Designing an antibody against a KTSC domain protein

A glutamate in a surface loop stands out at this site, ringed by side chains from both antibody chains. It belongs to the target, a KTSC domain-containing protein from a Lentisphaerota bacterium. All structures and binding outcomes here are computed, and none has been checked by experiment.

Target sequence: MHPVESSLIAKAGYDAETQTLAIQLVNSSDVYNYQGVPQDIYDGFLAAESKGSYYVSTIKAKYPALKSE

Starting antibody Fv: VH: QVQLVQSGAEVKKPGASVKVSCKASGYTVTYAWINWVRQAPGQGLEWMGNIGLYTGVTNYNEKFKNRVTMTRDTSTSTVYMELSSLRSEDTAVYYCARVWKDAPGYWGQGTLVTVSS VL: DIVMTQSPDSLAVSLGERATINCKSSQSLYDSDYQKNGLTWYQQKPGQPPKLLIYWASTRASGVPDRFSGSGSGTDFTLTISSLQAEDVAVYYCQNNDPSSRTFGGGTKVEIK

Co-folded model of the target and the binder:
């Protein structure tokens, strides 16, 4: 997981083999692991001017998440 | 450290073009977004547009869209703003600014462009 | 385009007194994804680039003193300097912070009375 330049998202990590995108929000210890996320969606997230808007509209709204245990 | 270093001052004649550079460095510079903002002498700030360093995607202020071109060189982490068909009212300091935590938080030193006959 | 209107154009305030700057947008700046208003405040001193003070209407940028605060929502926003210091003499700008159209207000010059 790496720090992200966002006021909504603190860290993100991506595993291309499992297509799992991990997101940790600012001021939270919880990690959400989004399933079935293609590489081009992750690349779009990294390149988005507003990562928070991209996350809400393109990731959170469209992919199922598992909370880390 | 996040830094933006701009090219030096320019003097141009009306009808010419100017190309100002902005070299970005620091954490996650690969995915940075750079805004261009100008300020005419004694005047306020005017947003010209932006460019994504990774994608090259641009958004232009409608006022400038027919005269401005923003480009980038990913290998040097440098963006360029070119303004064509220069007029005397284009005399201004041109700033680049990098988005940090959803807002332009880091600013270049500014580049004075003077358009005079 | 979203028009940003600042008032007053200039403001003279005694040291230690409160300075209040208003900014009005032609459209709501509420962002439903962040559940915050995309309004940014900058300070600019002569010969310097603008300095980010406040983003998301009320969040202070790193290193900005507590005397600076932002408030408001929708179309009406306020920057407050609770106790004006000599180093606060500057021009202050609000900005719509939509990545596709980041228009500025006209600026407010703050001076010592």
């Amino acid at each position: 997981m790496h720090p992200v330049e966002s006021s909504l998202i603190a860290k993100a990590g991506y595993d291309a083999e499992t297509q799992t995108l991990a997101i940790q929000l600012v001021n939270s210890s919880d990690v959400y692991n989004y399933q079935g996320v293609p590489q081009d969606i992750y690349d779009g997230f990294l390149a988005a001017e507003s990562k928070g808007s991209y996350y809400v509209s393109t990731i959170k709204a469209k992919y199922p998440a598992l909370k880390s245990e | 450290q996040v830094q933006l270093v701009q090219s030096g001052a320019e003097v141009k004649k009306p009808g010419a073009s100017v190309k100002v550079s902005c070299k970005a460095s620091g954490y996650t510079v690969t995915y940075a977004w750079i805004n261009w903002v100008r300020q005419a002498p004694g005047q306020g700030l005017e947003w010209m547009g932006n460019i994504g360093l990774y994608t090259g995607v641009t958004n232009y202020n409608e006022k400038f869209k027919n005269r401005v071109t923003m480009t980038r060189d990913t290998s040097t982490s440098t963006v360029y703003m070119e303004l064509s068909s220069l007029r005397s009212e284009d005399t201004a300091v041109y700033y680049c600014a990098r988005v940090w935590k959803d807002a332009p938080g880091y600013w270049g030193q500014g580049t004075l462009v003077t358009v005079s006959s | 385009d979203i028009v940003m209107t600042q008032s007053p154009d200039s403001l003279a305030v005694s040291l230690g007194e409160r300075a209040t700057i208003n900014c009005k947008s032609s459209q709501s700046l509420y962002d439903s994804d962040y559940q915050k208003n995309g309004l940014t405040w900058y300070q600019q001193k002569p010969g310097q680039p603008p300095k980010l003070l406040i983003y998301w209407a009320s969040t202070r940028a790193s290193g900005v003193p507590d005397r600076f605060s932002g408030s408001g929502s929708g179309t009406d926003f306020t920057l407050t300097i609770s106790s004006l210091q000599a180093e606060d003499v500057a021009v202050y700008y609000c900005q719509n912070n939509d990545p596709s159209s980041r228009t500025f207000g006209g600026g407010t010059k703050v001076e010592i009375k």

Numbering runs sequentially along each chain, and antibody residues are marked heavy or light. The glutamate is target E49. Each trial mutates the reference, meaning the best design so far, and is compared with it.

Heavy Y31, in CDR-H1, rests against target L46 and A47. Briefly, how does heavy Y31E affect predicted binding? It impairs it severely. No reliable pose emerges, so new contacts cannot be read. In this version of the antibody, a charged side chain may be unable to make up for the lost ring.

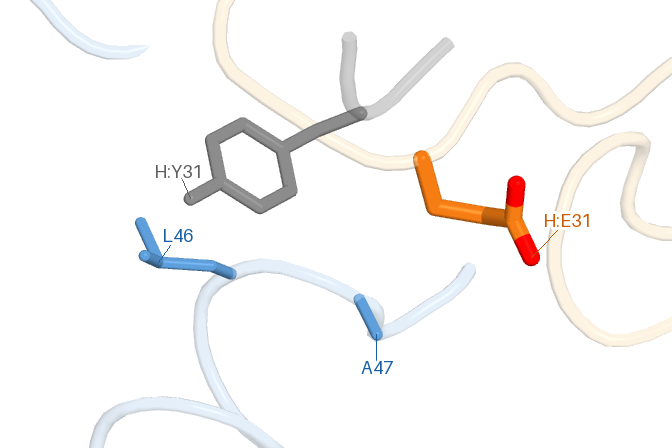
Heavy Y31E beside target L46 and A47, with the old side chain gray, the new one orange and target residues blue. Only one of the repeated predictions is pictured each time, with dashes for its possible hydrogen bonds; the description keeps to bonds found in a majority of the models.

Heavy R98, in CDR-H3, forms a salt bridge with target E5, while light D31, in CDR-L1, grazes target S53. Is heavy R98H/light D31N harmful or helpful? Neither, by prediction, and the reference stands. Both new residues only brush those partners. Heavy Y27 and Y54 lose contacts, while heavy N50 gains a hydrogen bond to target E49. The salt bridge may be dispensable, or other changes may mask its loss.

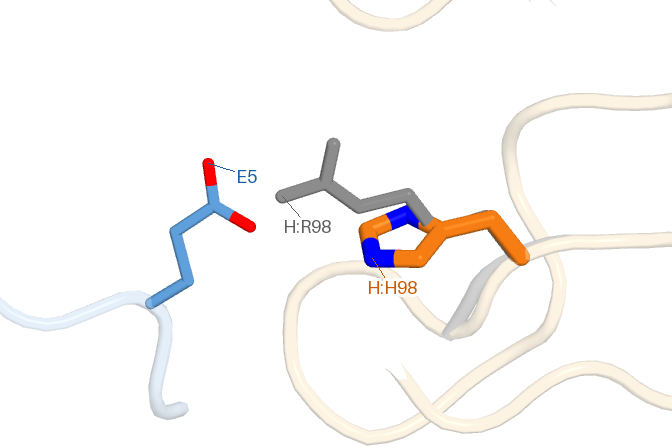
Heavy R98H beside target E5.

Heavy D102, in CDR-H3, hydrogen-bonds to target S7 and its backbone. Light Y34, in CDR-L1, lies against target L8 and G52 and hydrogen-bonds to S50 and the G52 backbone. What does heavy D102E/light Y34H do to the modelled complex? It strengthens it, and the pair becomes the reference. Heavy E102 keeps the bonds to target S7, adds one to S6 and touches S50. Light H34 sits against target G52 and S53 without the tyrosine's bonds. Glutamate's extra reach may suit the serines, but neither mutation can be credited alone.

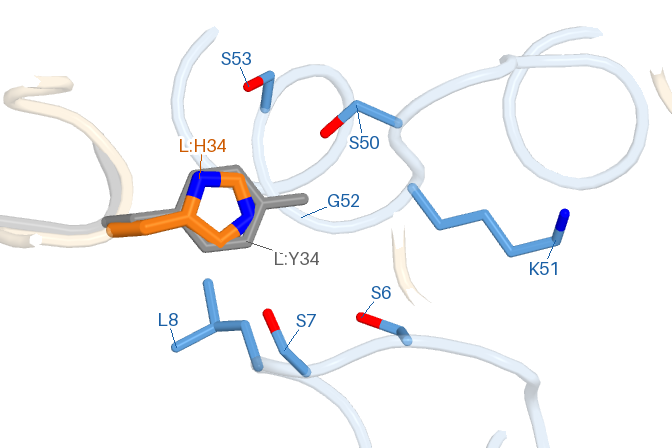
Light Y34H with target S6, S7, L8 and S50 through S53.

Heavy T28, in CDR-H1, now only skims target E5. What verdict describes the predicted effect of heavy T28R? Improvement, and the mutation is carried forward. The arginine lies against target H2 and hydrogen-bonds to it, while heavy K101 gains contact with target E5 and heavy E102 with target S6. A longer side chain probably helps by reaching the target's N-terminal stretch.

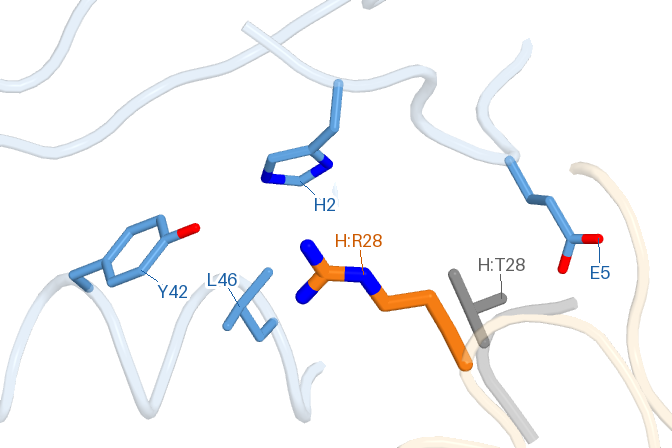
Heavy T28R with target H2, E5, Y42 and L46.

Heavy Y31 still covers target L46 and A47. In short, what does heavy Y31L do to predicted binding? It impairs it. Leucine keeps target L46 but loses A47, and the contacts of heavy K101 with target E5 and light P99 with target E49 disappear. Hydrophobicity alone seems insufficient here.

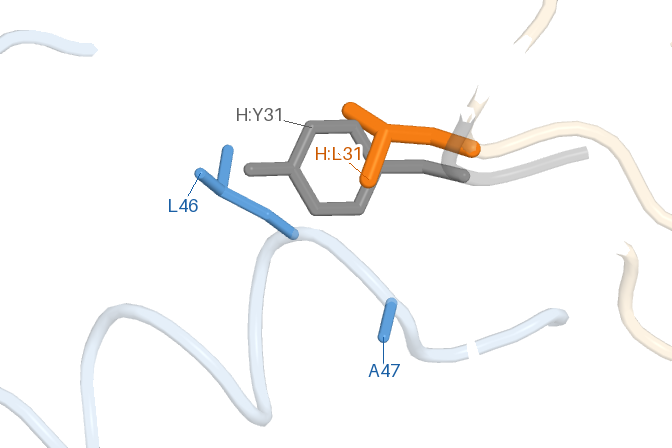
Heavy Y31L beside target L46 and A47.

Heavy R28 leans on target H2 and hydrogen-bonds to it. Is heavy R28H harmful or helpful? Apparently neither in the model, so arginine stays. Histidine makes only glancing contact with target H2 and P3, which suggests that arginine's hydrogen bond is not the whole reason for its advantage over threonine.

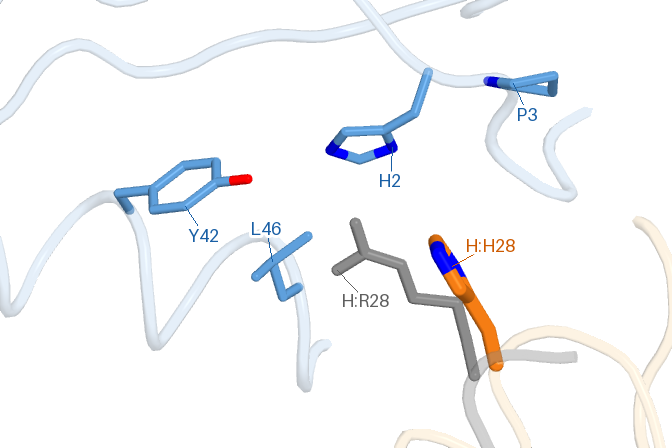
Heavy R28H with target H2, P3, Y42 and L46.

Heavy W33, in CDR-H1, hydrogen-bonds to the backbone of target A47 and lies against E49. What does heavy W33F do to the computed strength of the complex? It weakens it. Phenylalanine still meets target E49 but has no ring NH to offer the backbone. That loss probably outweighs new hydrogen bonds from heavy N50 to target E49 and heavy Y54 to target D43.

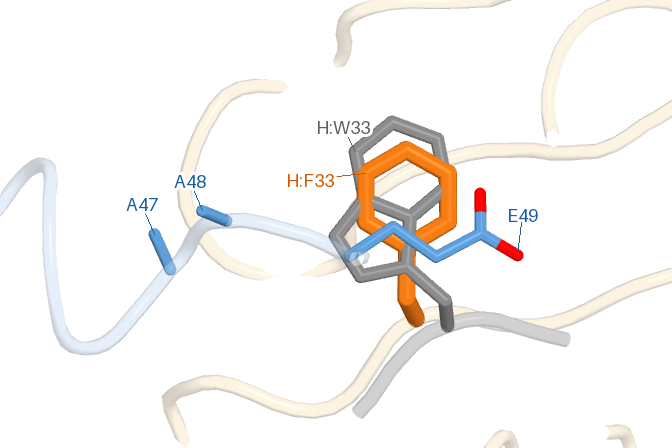
Heavy W33F beside target A47, A48 and E49.

Light P99, in CDR-L3, also sits against target E49. What is the expected consequence of light P99W? Decline. Tryptophan touches the same residue, so the contacts do not explain the result. The loop may prefer proline's compact, rigid shape.

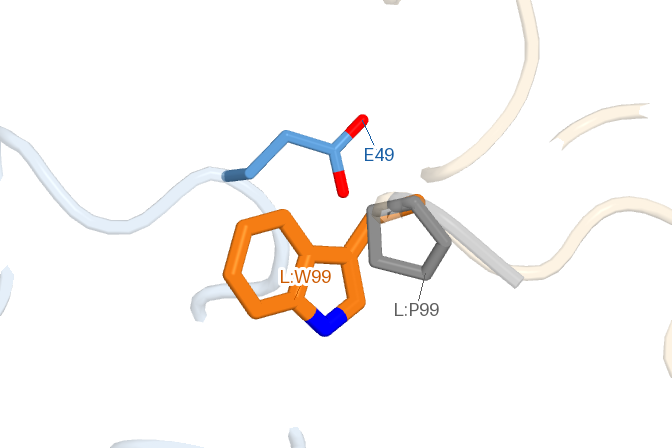
Light P99W beside target E49.

Light D31 makes only faint contact with target S53. Briefly, how does light D31G affect modelled binding? It impairs it. Glycine has no lasting target contact. Since asparagine was tolerated in a paired trial, the cost may come from a looser CDR-L1 more than from the missing charge.

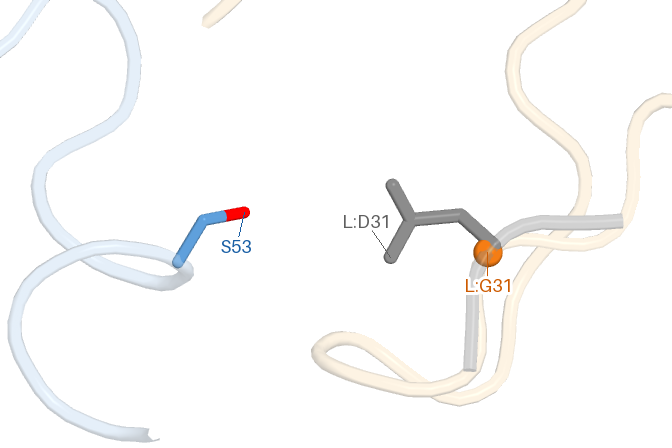
Light D31G beside target S53.

Light Y55, a framework residue, just brushes target S7. Is light Y55K harmful or helpful? Very harmful, the prediction suggests. Lysine finds no steady partner on the target. Heavy V99 and light P99 both lose contact with target E49, although heavy N50 gains a bond to it. The tyrosine may support the surrounding loops.

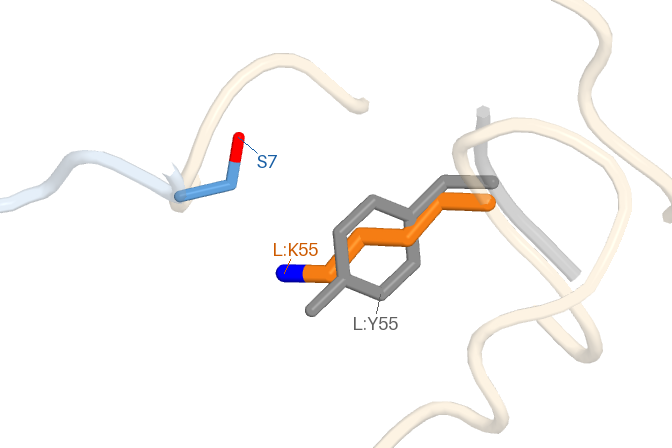
Light Y55K beside target S7.

Heavy V99, in CDR-H3, presses against target E49. What does heavy V99L do to the predicted complex? It weakens it. Leucine keeps that contact and a few others appear nearby, but heavy E102 no longer nestles against target S6 and S7, and heavy K101 shifts from target E5 to S7. The extra bulk may nudge the loop out of place.

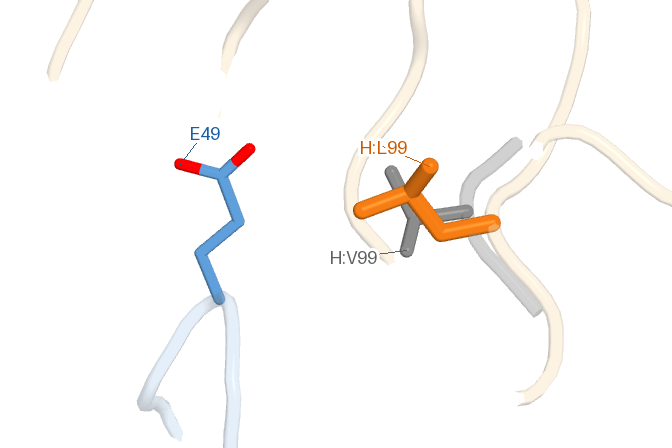
Heavy V99L beside target E49.

Heavy E102 hydrogen-bonds to target S6 and S7 and touches S50, while light P99 meets target E49. What word sums up the predicted effect of heavy E102S/light P99D? Decline, and a steep one. The serine hardly reaches target S7, the aspartate has no stable contact, and heavy V99 loses target E49. Lost hydrogen bonds and repulsion between the new acid and target E49 could both contribute.

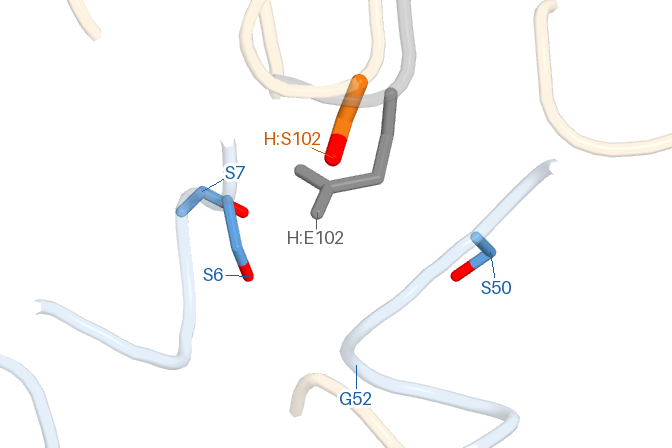
Heavy E102S with target S6, S7, S50 and G52.

Light W56, in CDR-L2, hydrogen-bonds to target S7, as heavy E102 does. In brief, how does heavy E102Q/light W56Y affect predicted binding? It impairs it greatly. The model settles on no dependable pose. Both mutations alter partners of the same serine, but this trial cannot divide the blame.

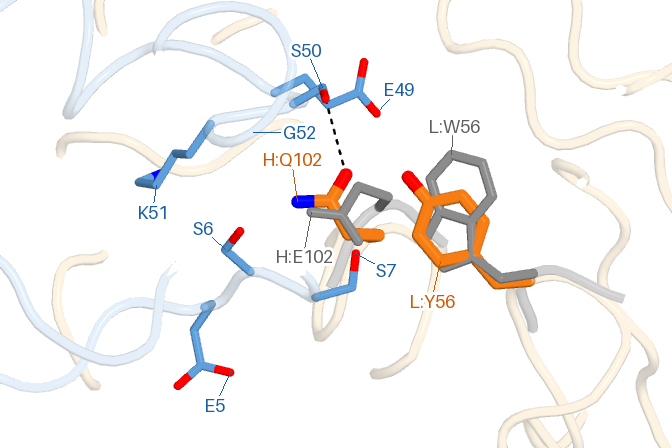
Heavy E102Q/light W56Y with target E5 through S7 and E49 through G52.

The ring of heavy Y31 spans target L46 and A47. Is heavy Y31S harmful or helpful? Strongly harmful, according to the model. Serine scarcely touches target L46, and a new contact between heavy Y27 and target E5 does not compensate. It is probably too small to replace the ring and too short to find another partner.

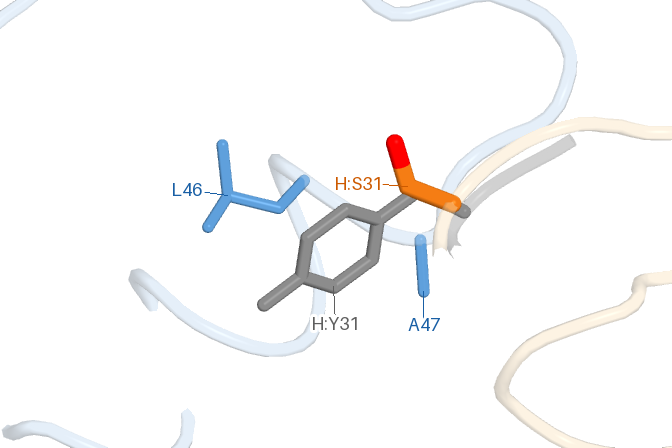
Heavy Y31S beside target L46 and A47.

Heavy E102 holds target S6 and S7 through hydrogen bonds. What does heavy E102Q alone do to the computed strength of the complex? It weakens it sharply. Glutamine leaves both serines and bonds to target S50, while heavy N50 bonds to target E49. Because the two side chains are nearly the same size, the carboxylate itself seems to matter, probably as an acceptor for the serine hydroxyls and backbone NH.

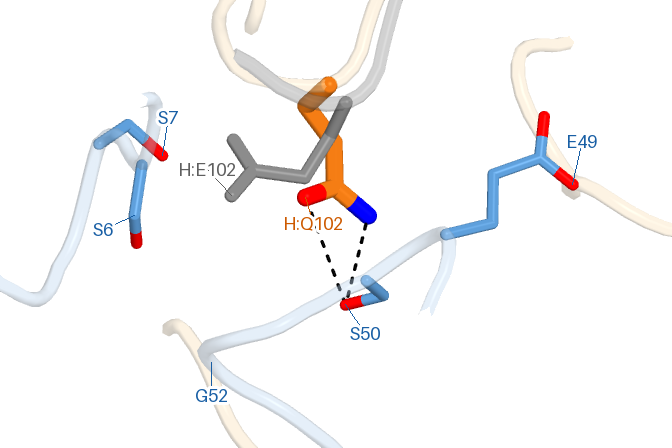
Heavy E102Q with target S6, S7, E49, S50 and G52.

Heavy Y31 contacts target L46 and A47. Light D33, in CDR-L1, hydrogen-bonds to target S53 and rests against S53 and V56. What verdict describes the predicted result of heavy Y31R/light D33P? Decline, by a wide margin. Arginine retains only target L46, and proline keeps the packing without the hydrogen bond. A positive charge near target K51 or a distorted CDR-L1 could be responsible.

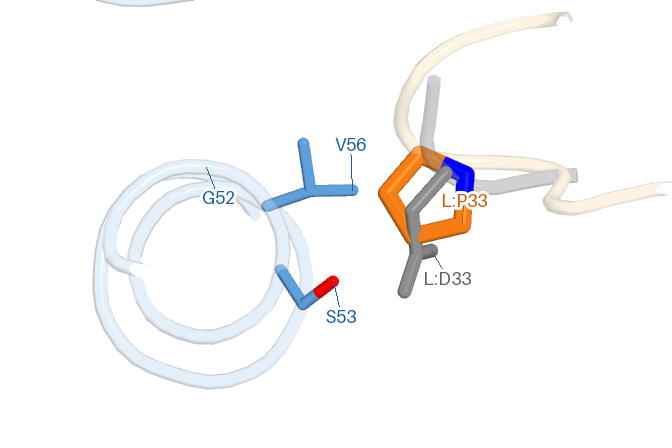
Light D33P beside target G52, S53 and V56.

Light D33 has its hydrogen bond to target S53 and its contact with V56. Briefly, how does light D33S affect predicted binding? It has no notable effect, and aspartate stays. Serine touches both residues without the bond, so that bond appears to contribute little and is unlikely to explain the previous decline.

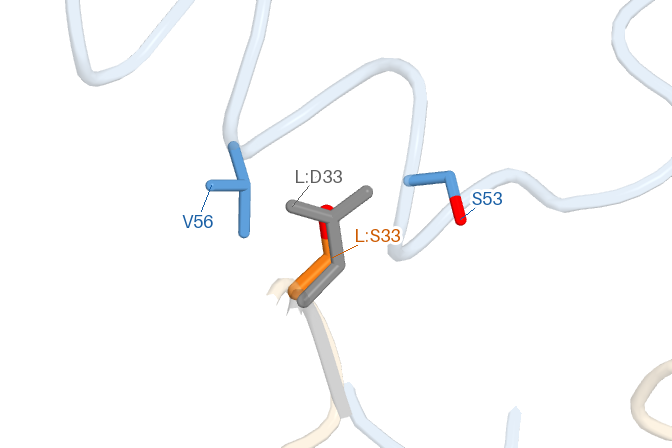
Light D33S beside target S53 and V56.

Heavy Y31 lies against target L46 and A47 in a reference that now carries heavy T28R/D102E and light Y34H. Is heavy Y31E harmful or helpful here? Helpful, the prediction indicates, and it becomes the reference. Glutamate keeps contact with target L46 and forms a salt bridge with K51. Heavy Y27, W33 and Y54 gain contacts with target E5, A48 and D43, respectively, while heavy K101 loses target E5. The same mutation fared far worse in the starting antibody, so the intervening changes probably steady a pose in which this charge pair can form.

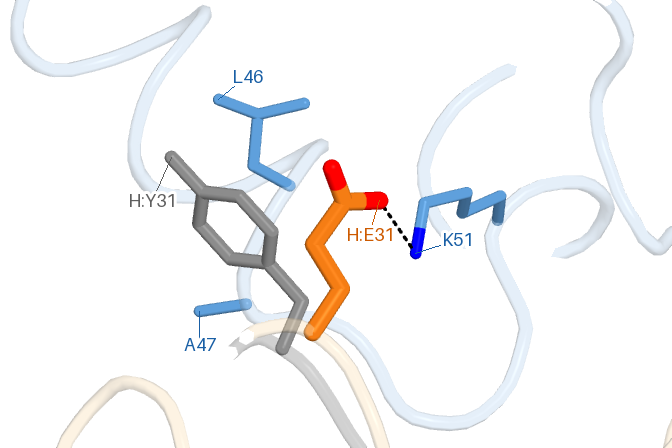
Heavy Y31E beside target L46, A47 and K51.

The best design combines heavy T28R/Y31E/D102E with light Y34H. It is predicted to bind far better than the start, with a confidently modelled interface.

Final sequence: VH: QVQLVQSGAEVKKPGASVKVSCKASGYRVTEAWINWVRQAPGQGLEWMGNIGLYTGVTNYNEKFKNRVTMTRDTSTSTVYMELSSLRSEDTAVYYCARVWKEAPGYWGQGTLVTVSS VL: DIVMTQSPDSLAVSLGERATINCKSSQSLYDSDHQKNGLTWYQQKPGQPPKLLIYWASTRASGVPDRFSGSGSGTDFTLTISSLQAEDVAVYYCQNNDPSSRTFGGGTKVEIK

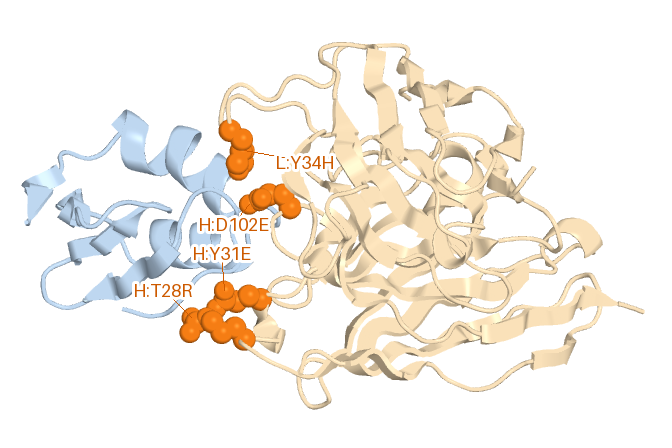
The final complex, with the target pale blue, the antibody pale orange and side chains that differ from the start shown as orange spheres.

The predictions favor a carboxylate at heavy 102 facing target S6 and S7, where even glutamine is a poor substitute. At heavy 31 they favor glutamate paired with target K51, provided the earlier gains are in place, and otherwise the original tyrosine. Around target E49 they favor heavy W33, which also bonds to the target A47 backbone, and the compact heavy V99 and light P99. Light R102 forms a salt bridge with that glutamate, though it is never varied. Arginine or histidine serves at heavy 28 near target H2, and light 33 accepts aspartate or serine.

The predictions argue against extra bulk beside target E49, leucine or serine at heavy 31, glycine at light 31 and lysine in place of light Y55. They also suggest retesting a rejected mutation once the rest of the interface has changed.